# A minibinder against a DUF4911 protein

A tyrosine on one of the target's helices meets a whole cluster of binder residues, making it the landmark of this site. A second tyrosine lies in a nearby loop, and another helix supplies both nonpolar and charged side chains. The target is a DUF4911 domain-containing protein from Nitrospinaceae, and the binder is a 67-residue minibinder. All structures here are models, and every effect on binding is computed from them rather than measured.

Target sequence: MVPTDSTQWLLEVDKRDIAYIVSIFEGYDNLAVVRTIDAEQSIIELIISPDYLEDTDQLVHALSKEVYIKKIKNHPKTLN

Starting binder: PELKDYIKIFKNLDFAVKDNPKDKKVRRDAVRDLKKLVRAIEKAGGRLNRKLARAVEIFIRQTEALN

This is the structural model for those sequences.
Amino acid sequence: MVPTDSTQWLLEVDKRDIAYIVSIFEGYDNLAVVRTIDAEQSIIELIISPDYLEDTDQLVHALSKEVYIKKIKNHPKTLN
Amino acid sequence: PELKDYIKIFKNLDFAVKDNPKDKKVRRDAVRDLKKLVRAIEKAGGRLNRKLARAVEIFIRQTEALN
Repeated sequence: MVPTDSTQWLLEVDKRDIAYIVSIFEGYDNLAVVRTIDAEQSIIELIISPDYLEDTDQLVHALSKEVYIKKIKNHPKTLN
Repeated sequence: PELKDYIKIFKNLDFAVKDNPKDKKVRRDAVRDLKKLVRAIEKAGGRLNRKLARAVEIFIRQTEALN
């Protein structure tokens, strides 16, 4: 167990918004690592630094007012 | 103005540029408005607002490089 362990969130988004959403998180330097897990199903992954978890939550909340975002615990392909 | 209001303005301008990739006038007009947005965000202050301003600045630089 590491005190600085990152938190992983999976976000379902609209395909048309992926590039926009990714660009926002990439512009917020050091907040989270963002990558596209499934471009066809429009799933992105956030690996969030422990120090920025609250900031990232607030950003996702604000984004969700303007674009479709749904937090999911596990990608369907990764469920056992 | 709240973070979501700035995000809405940024989204509209981002999409205008991306929907009109060969239109230099659209890019120039969007850059002007995005710079105004950055100034408004920085004046409002706050940690998340200032980080959004940095994201907008990156998009501005990318858009200017297309000119």

The binder's helix 1 lies against target Y20 and I24 and the stretch from L59 to V67. Its helix 3 crosses the target around G27 and Y28 and reaches D55 and Q58. Each variant is compared with the working design, meaning the best sequence so far. Swaps always refer to binder residues.

## The edges of the interface

The first variant is K4S/R47F. Binder K4, early in helix 1, rests against target A62 and K65, while R47 in helix 3 forms a salt bridge with target D55. Computed binding goes up, and both swaps enter the working design.

S4 keeps the same neighbours. F47 gives up the salt bridge and lies against target L31, Y52 and D55, while binder A55 loosens its contact with target G27. Covering nonpolar surface with a ring may be worth more than an exposed charge pair, but neither swap is tested alone, so neither can take the credit.

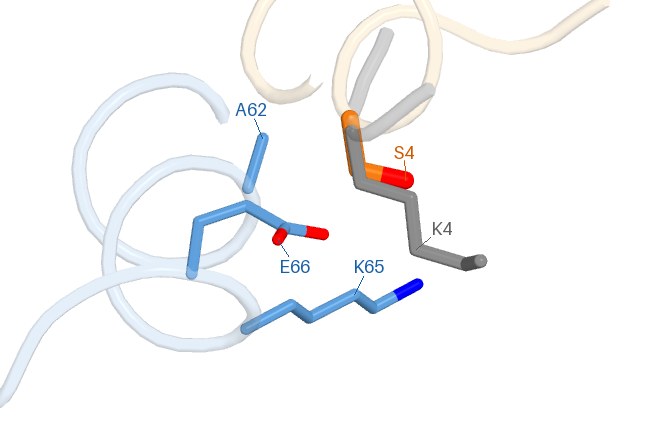
K4S beside target A62, K65 and E66, with the old side chain in gray, the new one in orange and target residues in blue. In every panel, a dashed line is a polar contact in that particular model; the text counts only contacts that most of the models share.

## Between the target's two tyrosines

L52Q changes a helix 3 leucine that leans on target Y28 and hydrogen-bonds to it through the binder backbone. Predicted affinity is far lower, and the swap is dropped. The variant cannot be placed reliably on the target, so its contacts are unknown. A polar amide probably fits poorly here, since it would shed water without finding good replacement partners.

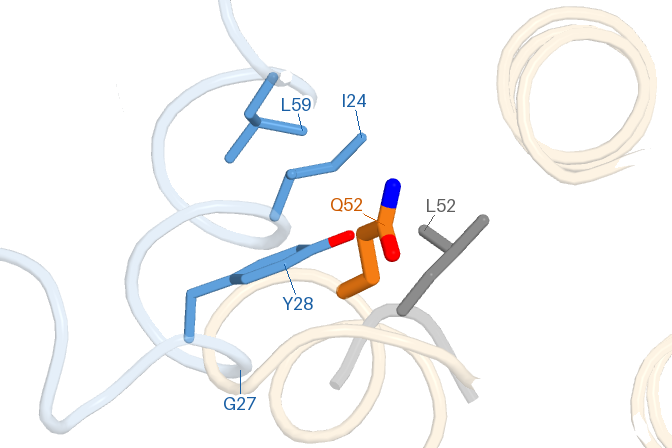
L52Q laid onto the earlier design's pose, with target I24, G27, Y28 and L59.

In helix 1, F10W enlarges a ring that touches both Y20 and I24 of the target. The swap is predicted to be deleterious, so F10 stays. Tryptophan keeps only the I24 contact, and binder D14 also loses touch with target Y20. The double ring may be too large to sit where phenylalanine does.

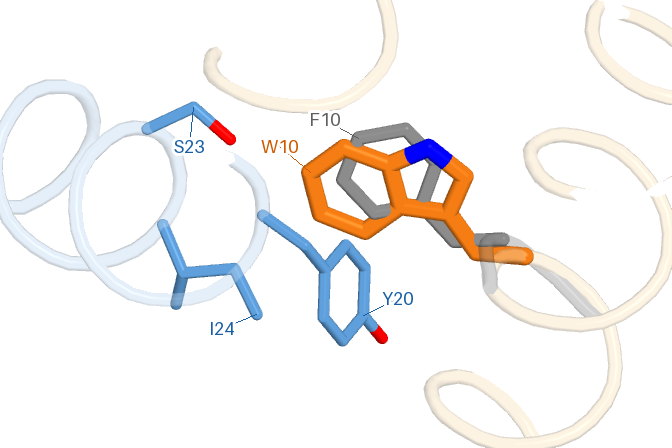
F10W with target Y20, S23 and I24.

A55M lengthens a helix 3 side chain that only grazes target S23, I24 and G27. Computed binding is about the same, and the working design keeps alanine. Methionine reaches target I24, G27 and Y28, but binder F10 and D14 lose their contacts with target Y20, and K11 loses its hydrogen bond to the backbone of target E66. Gains on one helix plausibly offset losses on the other.

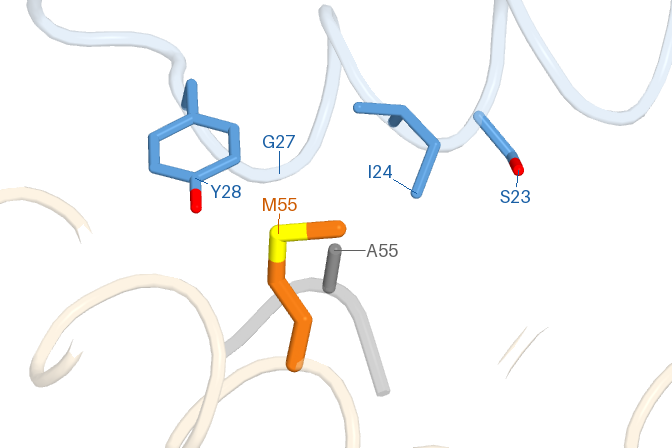
A55M with target S23, I24, G27 and Y28.

Binder L48, also in helix 3, nestles among target Y28, D55 and Q58, with a hydrogen bond from its backbone to Y28. With L48W, computed binding goes down sharply, and leucine is retained. No dependable bound arrangement emerges. A likely reason is that the rigid indole does not fit the space leucine occupies.

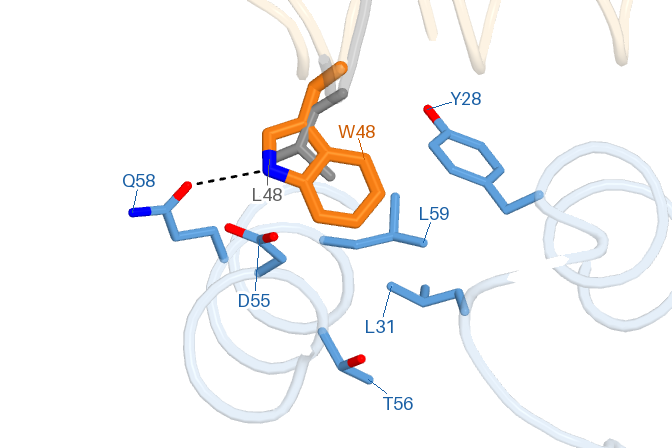
L48W among target Y28, L31, D55, Q58 and L59.

## Helix 1 against target Y20

D14Y replaces an aspartate that sits against target Y20. Predicted affinity is much higher, and Y14 joins the working design. The new tyrosine lies against Y20 and hydrogen-bonds to its backbone, while binder R54 gains a contact with target G27. An aromatic ring probably makes a better neighbour for Y20 than a carboxylate, which offers little nonpolar surface and prefers to stay hydrated.

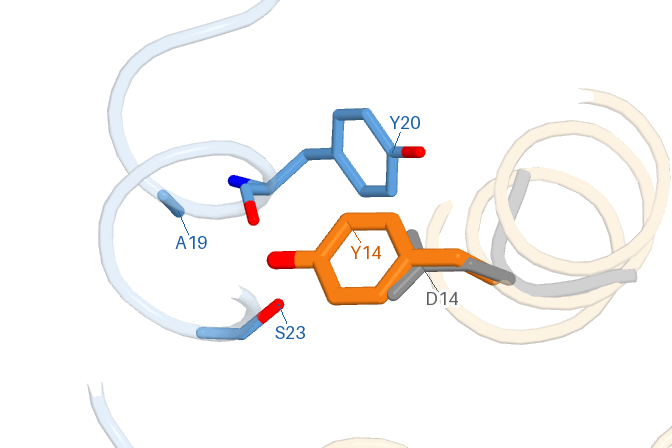
D14Y with target A19, Y20 and S23.

## Around the target's Y28 loop and across to Y20

L48A trims the leucine that contacts target Y28, D55 and Q58. Computed binding goes down, and the swap is set aside. Alanine only brushes Y28, and the backbone hydrogen bond is gone too. Together with L48W, this suggests that the position needs a medium-sized side chain, large enough to fill the space without crowding it.

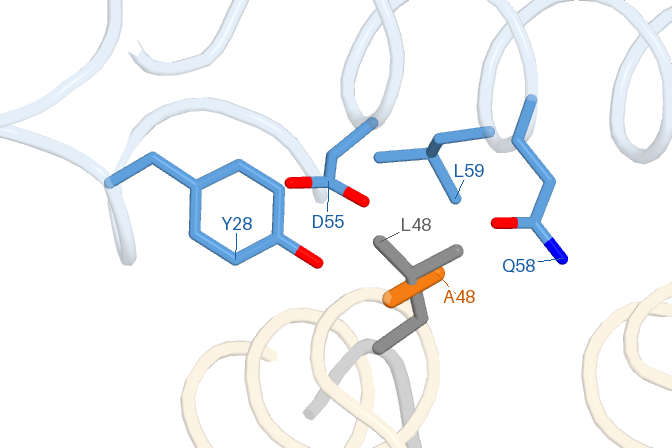
L48A with target Y28, D55, Q58 and L59.

F10P/L48E alters both helices, replacing the ring against target Y20 and I24 and the leucine against target Y28, D55 and Q58. The pair is predicted to be strongly deleterious and is not kept. The model gives no trustworthy placement from which to read contacts. Proline could disrupt helix 1, and glutamate would bring a negative charge close to target D55. Either or both could be responsible.

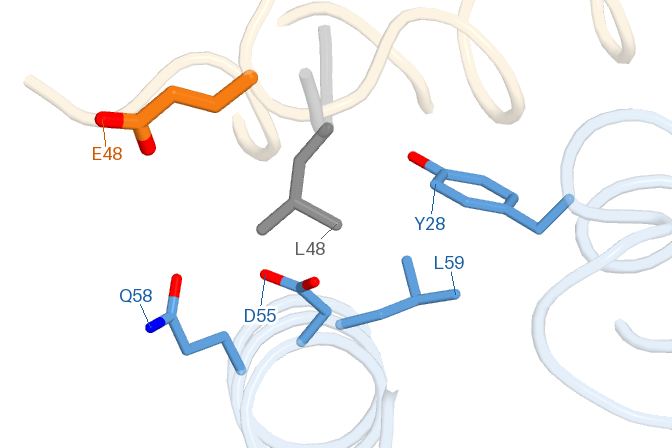
L48E laid onto the earlier design's pose, with target Y28, D55, Q58 and L59.

Y14S/K51W removes a ring from one helix and adds one to the other. Binder Y14 contacts target Y20 and bonds to its backbone, while K51 lies over target G27 and Y28. Predicted affinity is far lower, leaving the working design unchanged.

S14 scarcely reaches Y20. W51 touches target G27, Y28 and L31 and hydrogen-bonds to the G27 backbone. Given the effect of D14Y, losing the ring at 14 is a likely cause, although tryptophan may carry a cost despite its contacts.

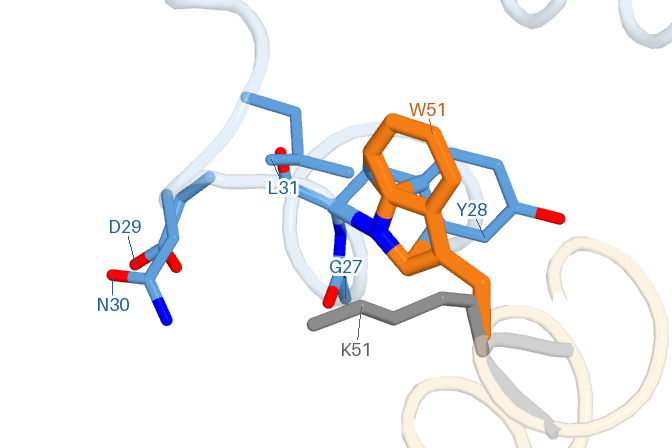
K51W with target G27, Y28, D29, N30 and L31.

K51G, on its own, removes the side chain lying over target G27 and Y28. This swap is predicted to be beneficial and is carried forward. Glycine makes little contact with either residue, but neighbouring binder L52 now touches target I24. Removing the lysine may let helix 3 settle more comfortably, outweighing glycine's usual cost to helix stability. The contacts alone do not establish this.

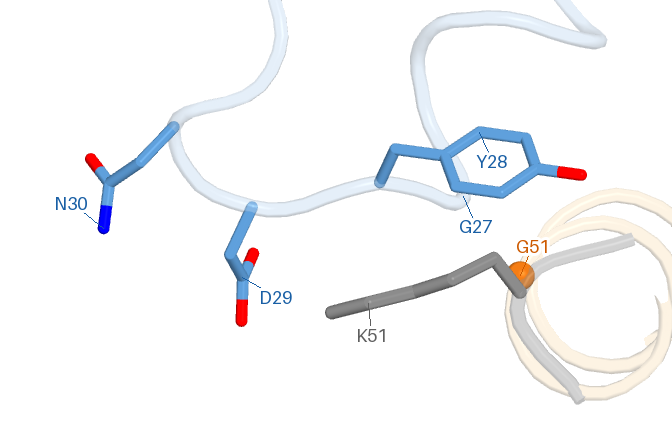
K51G with target G27, Y28, D29 and N30.

## Along the target helix from A19 to G27

Y14F takes the hydroxyl off the binder tyrosine that rests on target Y20 and bonds to its backbone. The swap is predicted to be neutral, and Y14 remains. Phenylalanine contacts target A19 and Y20 without the hydrogen bond, and binder L52 loses its contact with target I24. The benefit at position 14 therefore seems to come mostly from the ring.

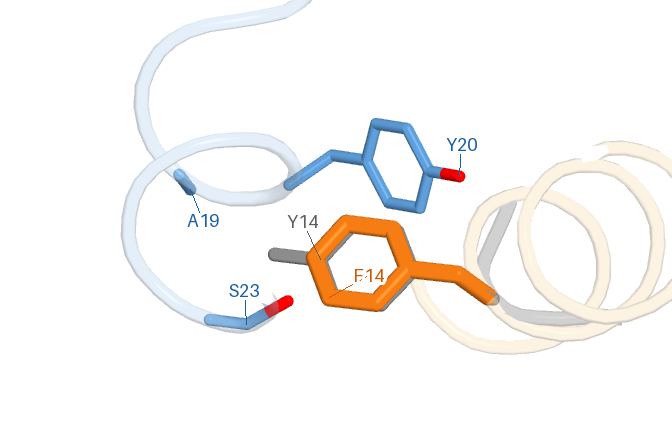
Y14F with target A19, Y20 and S23.

Farther along helix 3, I58K puts a positive charge where isoleucine touches target E26. Computed binding hardly moves, so isoleucine stays. Lysine does form a salt bridge with E26, but on an exposed surface that attraction may only repay the cost of partly dehydrating both charges.

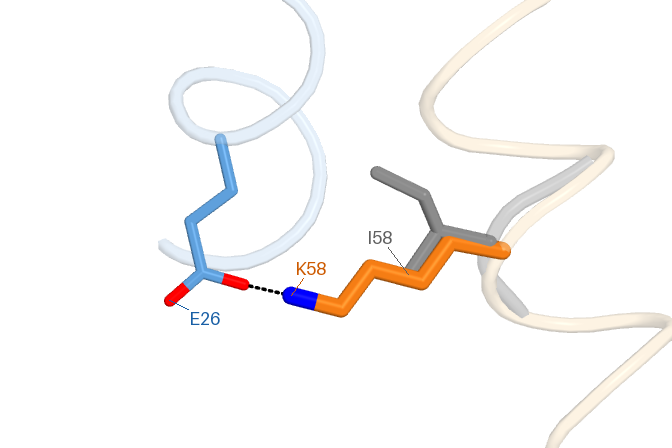
I58K with target E26.

L52M exchanges the leucine that now touches target I24 and bonds through its backbone to target Y28. Predicted affinity is essentially unchanged, and L52 is kept. Methionine preserves both interactions. Since the similarly sized glutamine fares so poorly, nonpolar character appears to matter more here than exact shape.

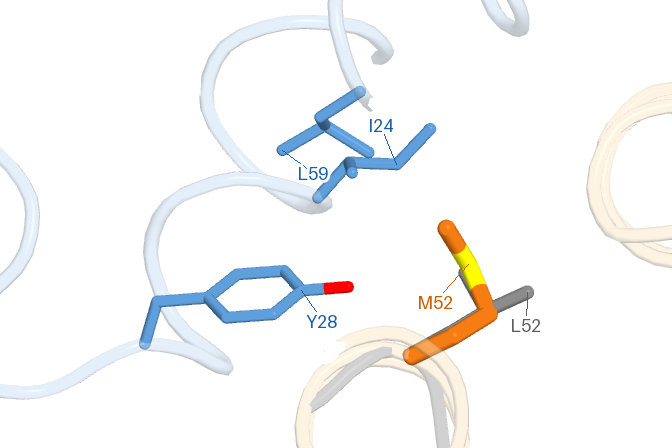
L52M with target I24, Y28 and L59.

I58M offers a flexible, uncharged replacement for the isoleucine beside target E26. It is predicted to be neutral and is not adopted. Methionine simply takes over the E26 contact. With three different side chains performing alike, position 58 looks tolerant.

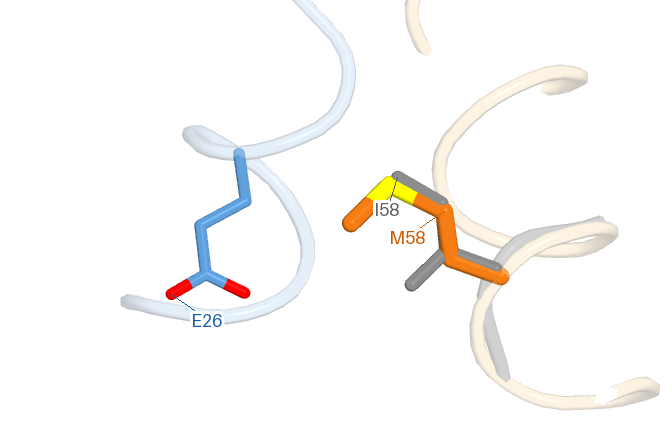
I58M with target E26.

## The target's A62 helix and the two tyrosines

I7M changes a helix 1 residue that fits against target A62, L63 and E66 and whose backbone hydrogen-bonds to target Y20. Computed binding stays about level, and the working design retains I7. Methionine keeps the hydrogen bond and the A62 and L63 contacts while trading target E66 for L59. Binder L52 slips off target I24. This largely nonpolar patch seems able to accommodate either shape.

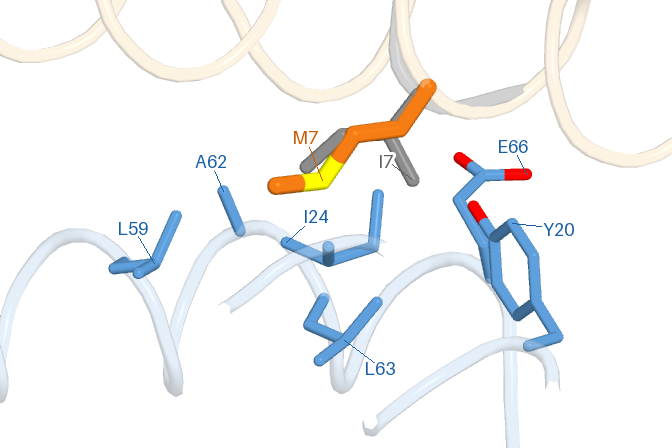
I7M with target Y20, I24, L59, A62, L63 and E66.

Y14I/G51Y replaces the tyrosine that contacts and hydrogen-bonds to target Y20, along with the glycine that skims target G27 and Y28. Computed binding goes down steeply, and neither swap is kept.

I14 still touches Y20 but makes no hydrogen bond. Y51 spreads over target G27, Y28, N30 and L31 and hydrogen-bonds to N30. Elsewhere, binder L52 gains contact with target Y28 as F47 loses it, F10 comes off target Y20, and a salt bridge between binder D19 and target R16 breaks. These scattered changes suggest that the binder shifts as a whole. The missing ring at 14, the bulk at 51, or both could be the cause.

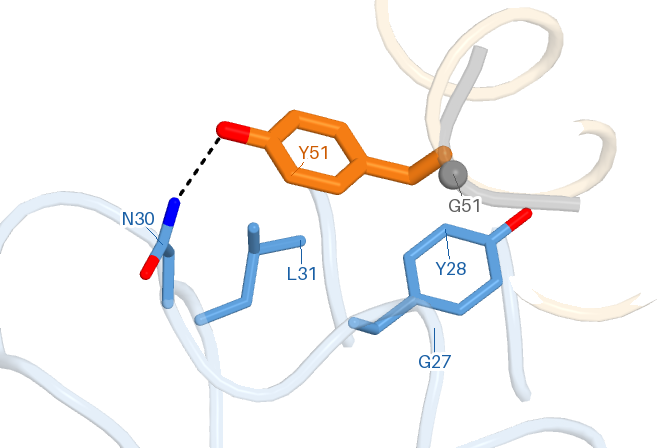
G51Y with target G27, Y28, N30 and L31.

## The whole interface

The best design of the series carries K4S/D14Y/R47F/K51G. Its predicted affinity is far higher than that of the starting binder, and its interface is modelled with confidence.

Final binder: PELSDYIKIFKNLYFAVKDNPKDKKVRRDAVRDLKKLVRAIEKAGGFLNRGLARAVEIFIRQTEALN

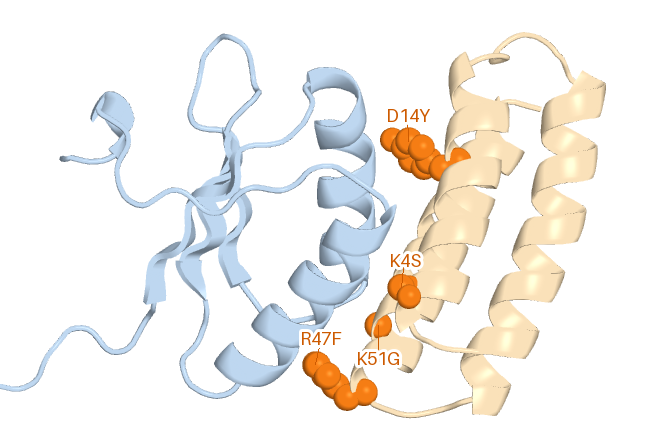
The final complex, with the target in pale blue, the binder in pale orange and the side chains that differ from the start as orange spheres.

On helix 1, the predictions favor aromatic side chains around target Y20: tyrosine or phenylalanine at binder position 14, and phenylalanine rather than tryptophan at 10. Position 7 accepts isoleucine or methionine against target A62 and L63.

On helix 3, they favor medium-sized nonpolar residues near target Y28 and I24, with leucine at binder position 48 and leucine or methionine at 52. Glycine is preferred to lysine at 51, and phenylalanine at 47 is supported as a pair with serine at 4. Neither methionine at 55 nor a salt bridge from 58 brings a predicted gain.

The swaps to avoid are glutamine at 52, alanine or tryptophan at 48, and a return to aspartate at 14. The predictions also disfavor proline at 10 combined with glutamate at 48, and giving up the ring at 14 while adding one at 51, even though that new ring touches more of the target loop.